A binder at this site has to cover exposed hydrophobic side chains while accommodating the charges and backbone groups among them, on a surface assembled from helix, strand and loop. The target is a DUF2922 domain-containing protein from Carnobacteriaceae, and the binder is a nanobody.

Target: MDTTLTLELKFRAADGKNKNLIIRNPTEGLTSAEIKPVMQKIIGLDAFAVKGTNPYSLIDSARYVKRTTTDLFNSEI

Starting nanobody: QLQLVESGGGLVQPGGSLRLSCAASGFVLDDIHEAWVRQPHGKGLEYIAQINLQDGDTYYSDSVKGRFTISRDNAKNTLYLQMNSLKPEDTAMYYCAKSAIEGGEVKMYKGQGTQVTVSS

A model of the two together, with the target as the first chain:
């Protein structure tokens, strides 16, 4: 049985499209107050944001995604 | 710790080509962007090319669009900048830069730079 935890950061681009950033090794237990500044900093890293082609123009949502996999069958050799 | 080392700069005639490399030693799991930034002598920094490492989207400044190409070899952990049709105004120190998420924080890495000189 394997459990993985990821943090999905969703942004809205200036062109109206959504962009996702998947953090595969997240700090656990981050709150809205903690993650929003991080997402704003990510927007500020995009050197081309001024031209409205920035994929990270606005923050939209953040969520932890926990996935647990339990194999019902594995072929053992 | 991640370290970035640029190479491939030099003296070239106008109209010539160069290929810059940025080798990364070390590893980060949650990188965001890699970029090429240049600084002409006595002037400010200019971001000229950027690649989003999650989706592969690329962006270029108007000053280099159509002449420069950013690319990456993931197996070698190396960022490239192919520079064609070089002009005297492309003369600058060229740096690679990388952003990543580490320990719940955004981290920025930058190399020491490689000089490109375009002159007759």
């Amino acid at each position: 049985m394997d459990t993985t935890l990821t943090l999905e950061l969703k942004f809205r681009a200036a062109d109206g499209k959504n962009k996702n950033l998947i953090i595969r090794n997240p700090t656990e237990g981050l709150t809205s107050a903690e993650i929003k500044p991080v997402m704003q900093k990510i927007i500020g890293l995009d050197a081309f944001a001024v031209k409205g082609t920035n994929p990270y123009s606005l923050i939209d949502s953040a969520r932890y995604v926990k996935r647990t996999t339990t194999d019902l069958f594995n072929s053992e050799i | 710790q991640l370290q970035l080392v640029e190479s491939g700069g030099g003296l070239v005639q106008p109209g010539g080509s160069l290929r810059l490399s940025c080798a990364a030693s070390g590893f980060v799991l949650d990188d965001i962007h890699e970029a090429w930034v240049r600084q002409p002598h006595g002037k400010g920094l200019e971001y000229i090319a950027q690649i989003n490492l999650q989706d592969g989207d690329t962006y270029y400044s108007d000053s280099v669009k159509g002449r420069f190409t950013i690319s990456r070899d993931n197996a070698k952990n190396t960022l490239y900048l192919q520079m064609n049709s070089l002009k005297p105004e492309d003369t600058a120190m060229y740096y690679c830069a990388k952003s990543a998420i580490e320990g719940g924080e955004v981290k920025m890495y930058k190399g020491q730079g490689t000089q490109v000189t375009v002159s007759s």

Every structure and every effect on binding described here comes from a computational prediction, not a measurement. Numbering is sequential along each chain and follows no antibody scheme. Each mutant is made from the best design so far, the incumbent, and compared with it.

## Mutant 1: I101M and V106Y

With I101M and V106Y together in CDR3, predicted binding is weaker. Two β-branched side chains give way to a flexible thioether and a phenol. Neither the starting design nor the mutant docks convincingly, so contacts cannot explain the difference.

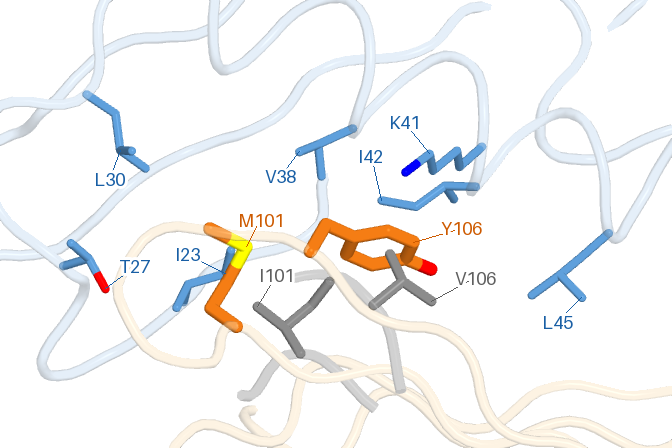
V106Y and I101M near target I23, V38, K41 and I42, with old side chains gray, new ones orange and target residues blue. Only one of the repeated predictions is pictured each time, with dashes for its possible hydrogen bonds; the text counts only contacts that most of the models share.

## Mutant 2: Q50H and Q54F

Q50H and Q54F, which replace two amides with rings in the CDR2 region, also weaken predicted binding. The nanobody's placement remains uncertain, and the two effects cannot be separated.

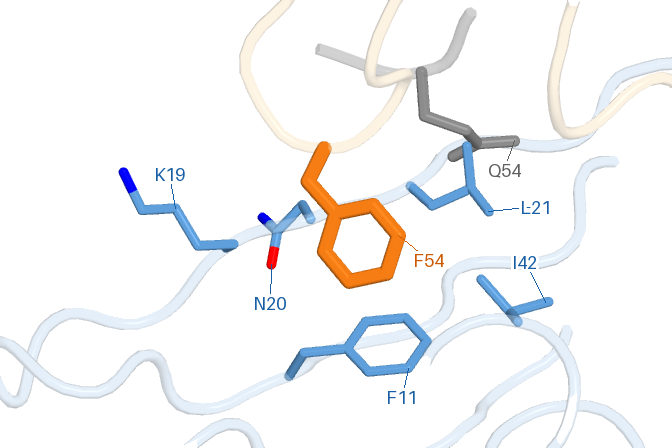
Q54F near target F11, K19, N20 and L21, with the old binder laid onto the new pose.

## Mutant 3: D55N

Predicted binding is weaker for D55N. This removes a CDR2 charge while preserving shape, but there is still no reliable complex to interpret.

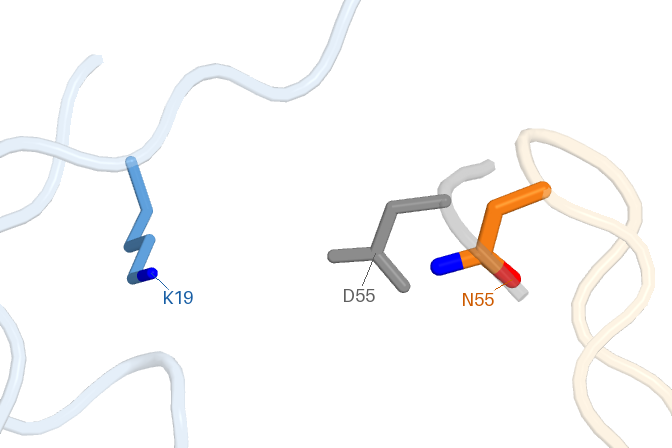
D55N beside target K19.

## Mutant 4: G104L

G104L in CDR3 strengthens predicted binding and becomes the incumbent. A defined pose now emerges, with the leucine against target L30 and the helix residue V38. Glycine has no side chain to bury there, so the leucine plausibly supplies a hydrophobic anchor.

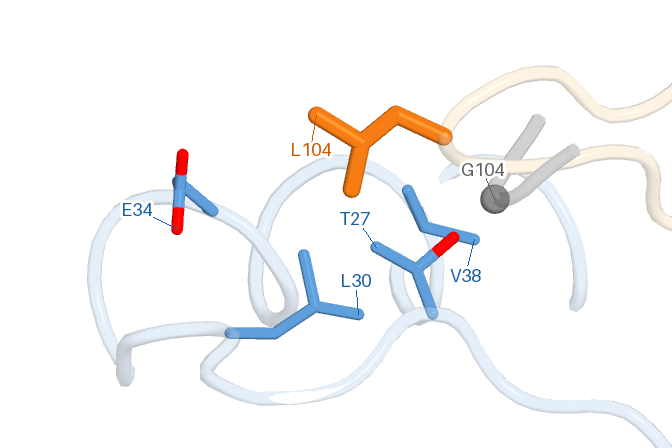
G104L among target T27, L30, E34 and V38.

## Mutant 5: Q54E

The CDR2 mutation Q54E gives weaker predicted binding. The glutamine lies along target strand residues L21 and I22 and hydrogen-bonds to the I22 backbone; with glutamate, the pose becomes uncertain. A carboxylate cannot donate a hydrogen bond and is costly to desolvate, and either could matter here.

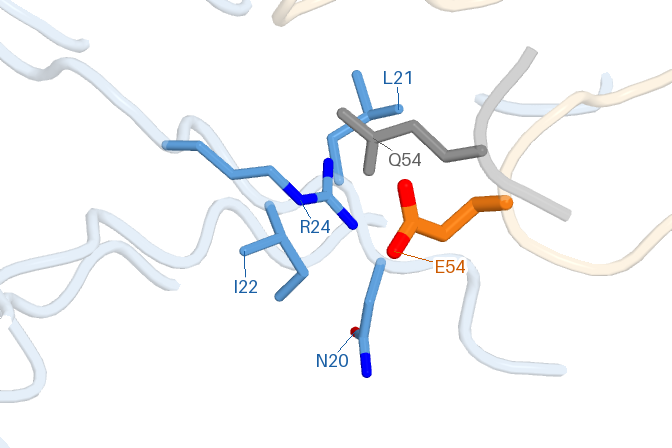
Q54E beside target N20, L21, I22 and R24.

## Mutant 6: Y59H

Y59H, just past the CDR2 loop, leaves predicted binding about the same. Either ring rests on target V50, so the smaller one apparently suffices. The incumbent keeps its tyrosine.

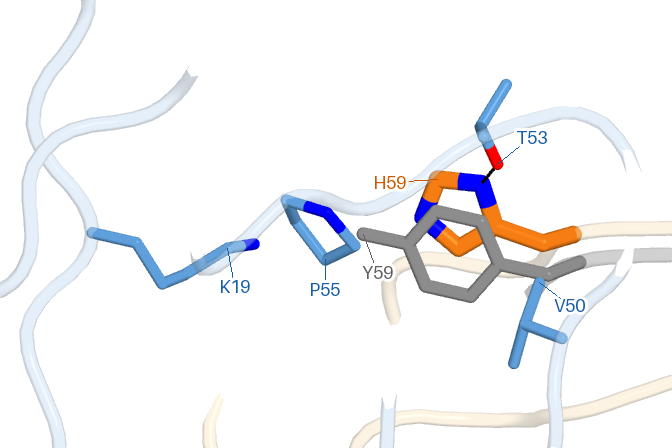
Y59H near target K19, V50, T53 and P55.

## Mutant 7: D30Y and L104I

Pairing D30Y in CDR1 with L104I in CDR3 weakens predicted binding. In the incumbent, D30 touches target I23 and hydrogen-bonds to the backbone of R24 and N25, while L104 meets target L30 and V38. The mutant has no dependable pose. The bulky ring, the relocated branch or both could be responsible.

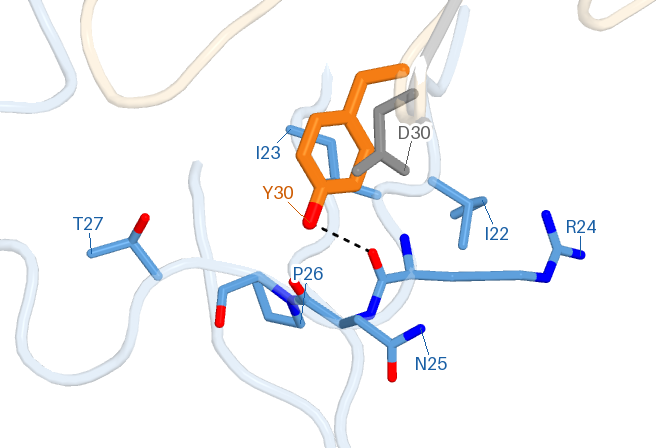
D30Y near target I23, R24 and N25.

## Mutant 8: D30Q

D30Q is likewise predicted to bind more weakly, and its docking is unresolved. Glutamine is a methylene longer than aspartate, perhaps too long to reproduce the hydrogen bonds to the target backbone at R24 and N25.

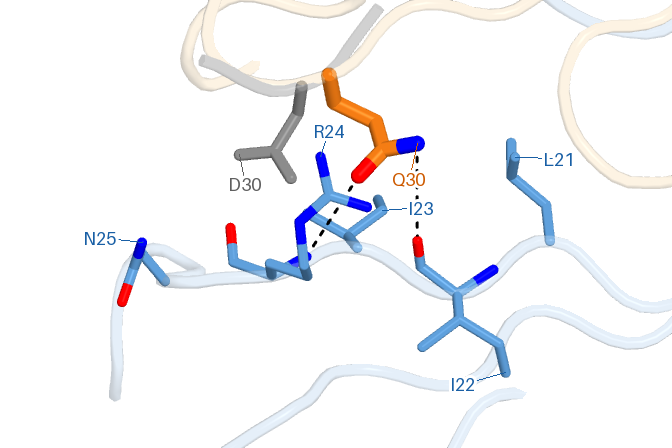
D30Q alongside target I22, I23, R24 and N25.

## Mutant 9: D30N

With D30N, predicted binding is stronger, and the mutation is carried forward. Asparagine keeps the target I23 contact and the R24 backbone bond, gives up the N25 bond and adds packing against R24. Elsewhere, binder L29 reaches target R24, binder Q50 meets F48, binder Y47 moves from A49 to A47, and binder Y59 leaves V50. Since glutamine is also neutral, the benefit seems to require an amide with aspartate's short reach.

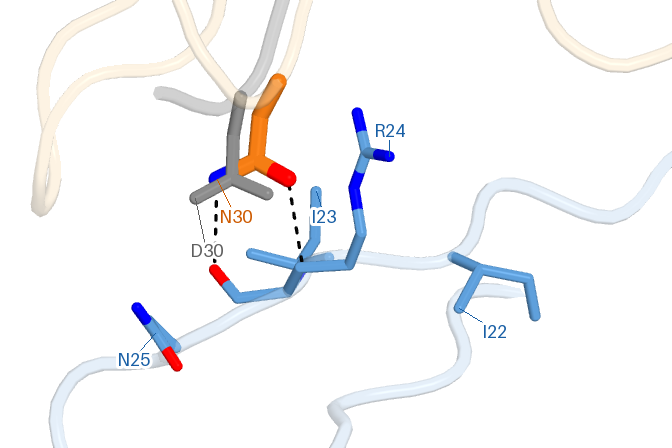
D30N alongside target I22, I23, R24 and N25.

## Mutant 10: L104S and V106L

Predicted binding weakens when CDR3 takes L104S and V106L. Serine only grazes target T27, L30 and V38, whereas leucine at 106 adds target I42 to valine's contacts with K41 and L45. The pose shifts, and binder Q50 and Y59 lose their packing against target F48. Loss of the L104 anchor is a likely cause, though it is not isolated here.

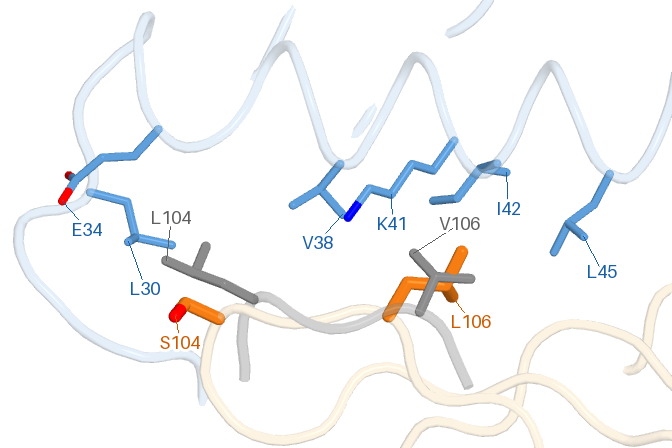
V106L and L104S near target L30, V38, K41, I42 and L45.

## Mutant 11: Y59E

Y59E makes no appreciable difference to predicted binding and is not kept. Both side chains touch target F48, and a hydrogen bond to target K19 is exchanged for a salt bridge with K51, apparently an even trade.

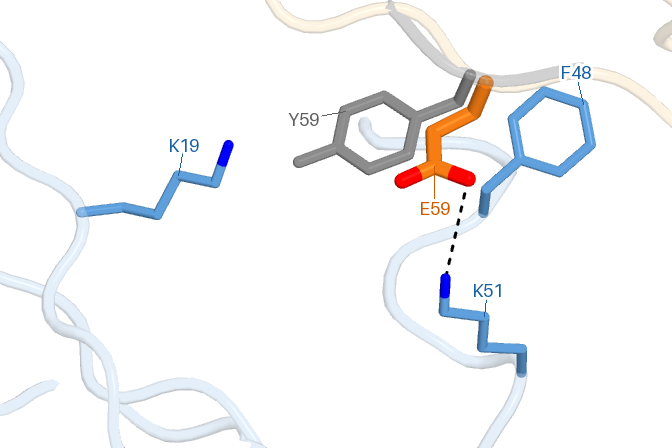
Y59E with target K19, F48 and K51.

## Mutant 12: N52L and S99T

N52L in CDR2 and S99T at the base of CDR3 make predicted binding far stronger, and both enter the incumbent. Where asparagine only brushes target K19, leucine packs against K19, P55 and Y56. Serine scarcely reaches target L45, while threonine sits against F48.

The pose adjusts: binder I32 also meets F48, and binder H33 leaves target D46 to contact A47 and hydrogen-bond to its backbone. Hydrogen bonds from binder Q50 to target D46 and binder Y59 to target K19 disappear. Better nonpolar burial probably outweighs those losses, but neither mutation can take the credit alone.

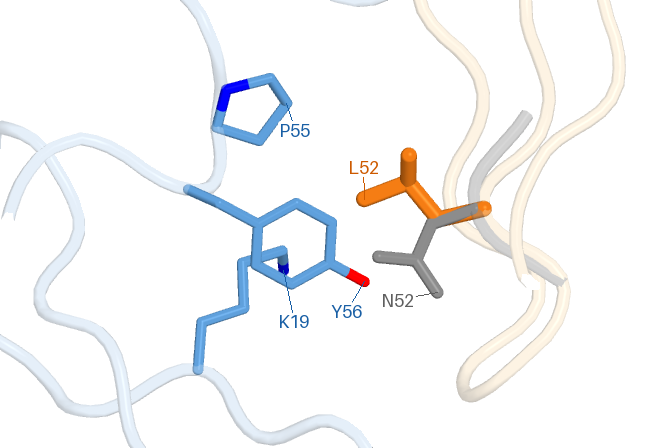
N52L against target K19, P55 and Y56.

## Mutant 13: H33Y and D55W

Predicted binding is far weaker with H33Y in CDR1 and D55W in CDR2. Histidine contacts target A47 and F48 and bonds to the A47 backbone; tyrosine lies against L45 instead. Tryptophan replaces a salt bridge to target K19 with packing along K19, N20 and L21 and a bond to the N20 backbone. These additions evidently do not offset the losses, which include the links from binder I32 and Q50 to target F48.

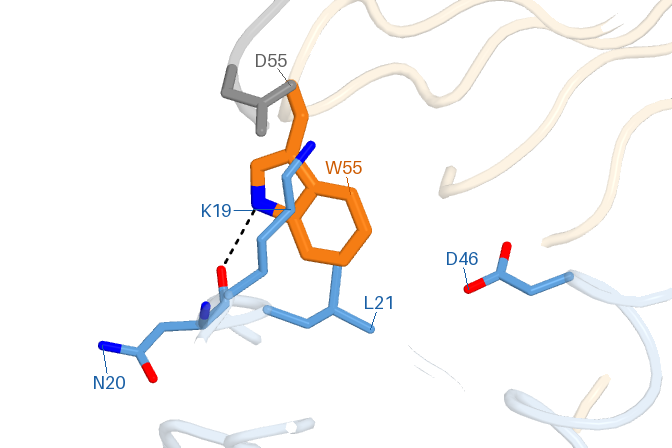
D55W near target K19, N20, L21 and D46.

## Mutant 14: L29D

L29D in CDR1 weakens predicted binding. Leucine leans on target R24, but aspartate finds no lasting partner, despite the opposite charge. The arginine seems to serve this position as a packing surface.

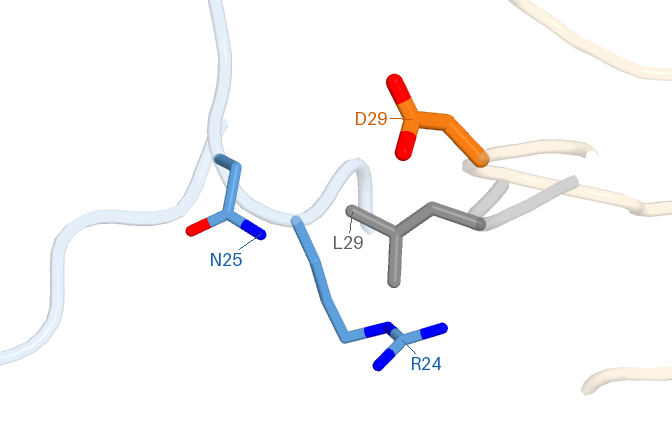
L29D beside target R24 and N25.

## Mutant 15: H33Y

On its own, H33Y makes predicted binding much weaker. Tyrosine bonds to the target backbone at L45 instead of A47 and gives up histidine's packing on A47 and F48. Target F48 again loses its contact with binder I32 and its backbone bond to binder Q50. The larger ring appears to disrupt a whole cluster of interactions, with no need for D55W.

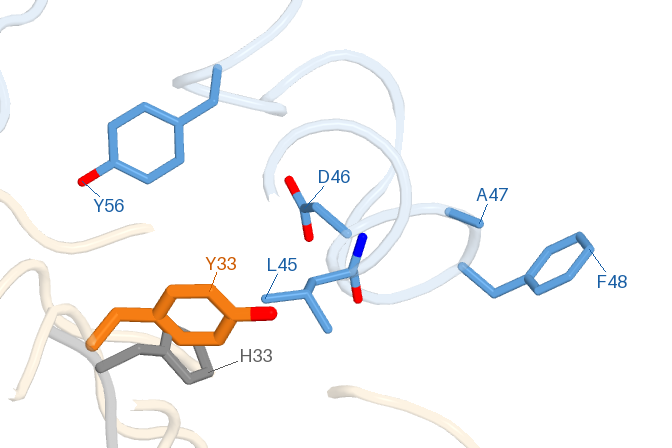
H33Y among target L45, D46, A47, F48 and Y56.

## Mutant 16: H33M and V106E

Combining H33M with V106E yields far weaker predicted binding. Methionine still touches target A47 but lacks histidine's backbone bond and F48 contact, and binder T99 also leaves F48. Glutamate at 106 stays against target K41 without forming a salt bridge and exchanges I42 for L45. Either mutation could contribute.

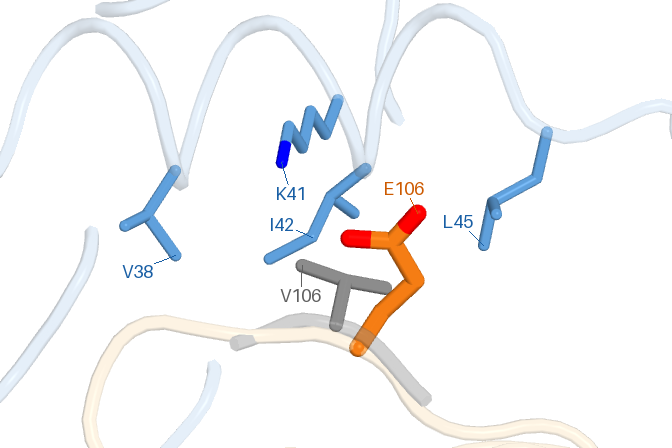
V106E near target V38, K41, I42 and L45.

## Mutant 17: H33Y and M108E

H33Y with M108E in CDR3 again leaves predicted binding much weaker. Tyrosine contacts target L45 and A47 without histidine's hydrogen bond, and the same links from binder I32 and Q50 to target F48 are lost. Position 108 is marginal either way, skimming target A47 as methionine and L45 as glutamate. H33Y is probably enough to explain the result.

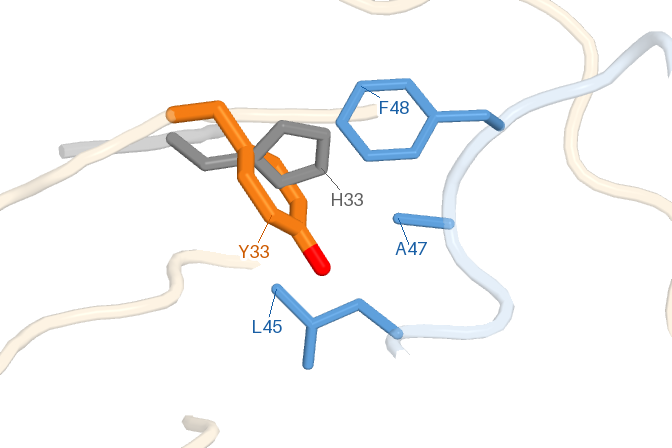
H33Y beside target L45, A47 and F48.

## What this target asks of a binder

The best design is mutant 12, which carries D30N, N52L, S99T and G104L. Its interface is confidently modelled, and its predicted binding is far stronger than that of the starting nanobody.

Final nanobody: QLQLVESGGGLVQPGGSLRLSCAASGFVLNDIHEAWVRQPHGKGLEYIAQILLQDGDTYYSDSVKGRFTISRDNAKNTLYLQMNSLKPEDTAMYYCAKTAIEGLEVKMYKGQGTQVTVSS

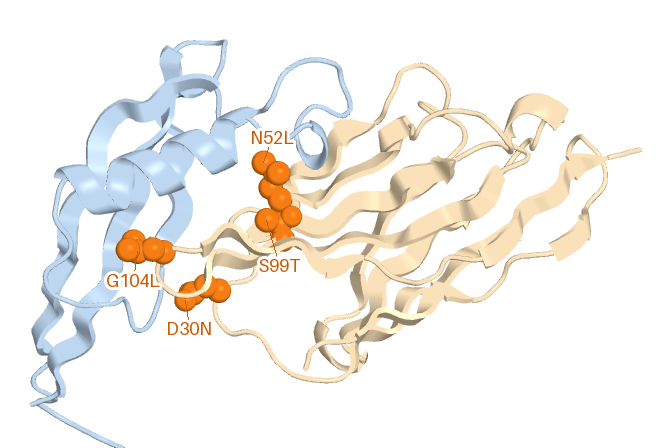
The final complex, with the target pale blue, the binder pale orange and the side chains from D30N, N52L, S99T and G104L as orange spheres.

The predictions favor a close fit around target A47 and F48, with binder H33 and Q50 hydrogen-bonding to the backbone and binder I32 and T99 packing against F48. They also favor aliphatic side chains on the neighboring patches: binder L104 on target L30 and V38, and binder L52 on target K19, P55 and Y56, although L52 and T99 are supported only as a pair. Binder I101 and V106 both cover target I42.

Along the target's I22 to R24 stretch, the preference is for neutral amides that reach the backbone, binder N30 and Q54, with binder L29 against the arginine. Binder D55 and D57 form modelled salt bridges with target K19, while position 59 tolerates histidine or glutamate in the backgrounds tried.

The predictions argue against tyrosine at binder position 33, a longer side chain at 30 and carboxylates at 29 or 54. Less directly, from paired mutations, they also disfavor methionine at 33 and giving up the leucine at 104.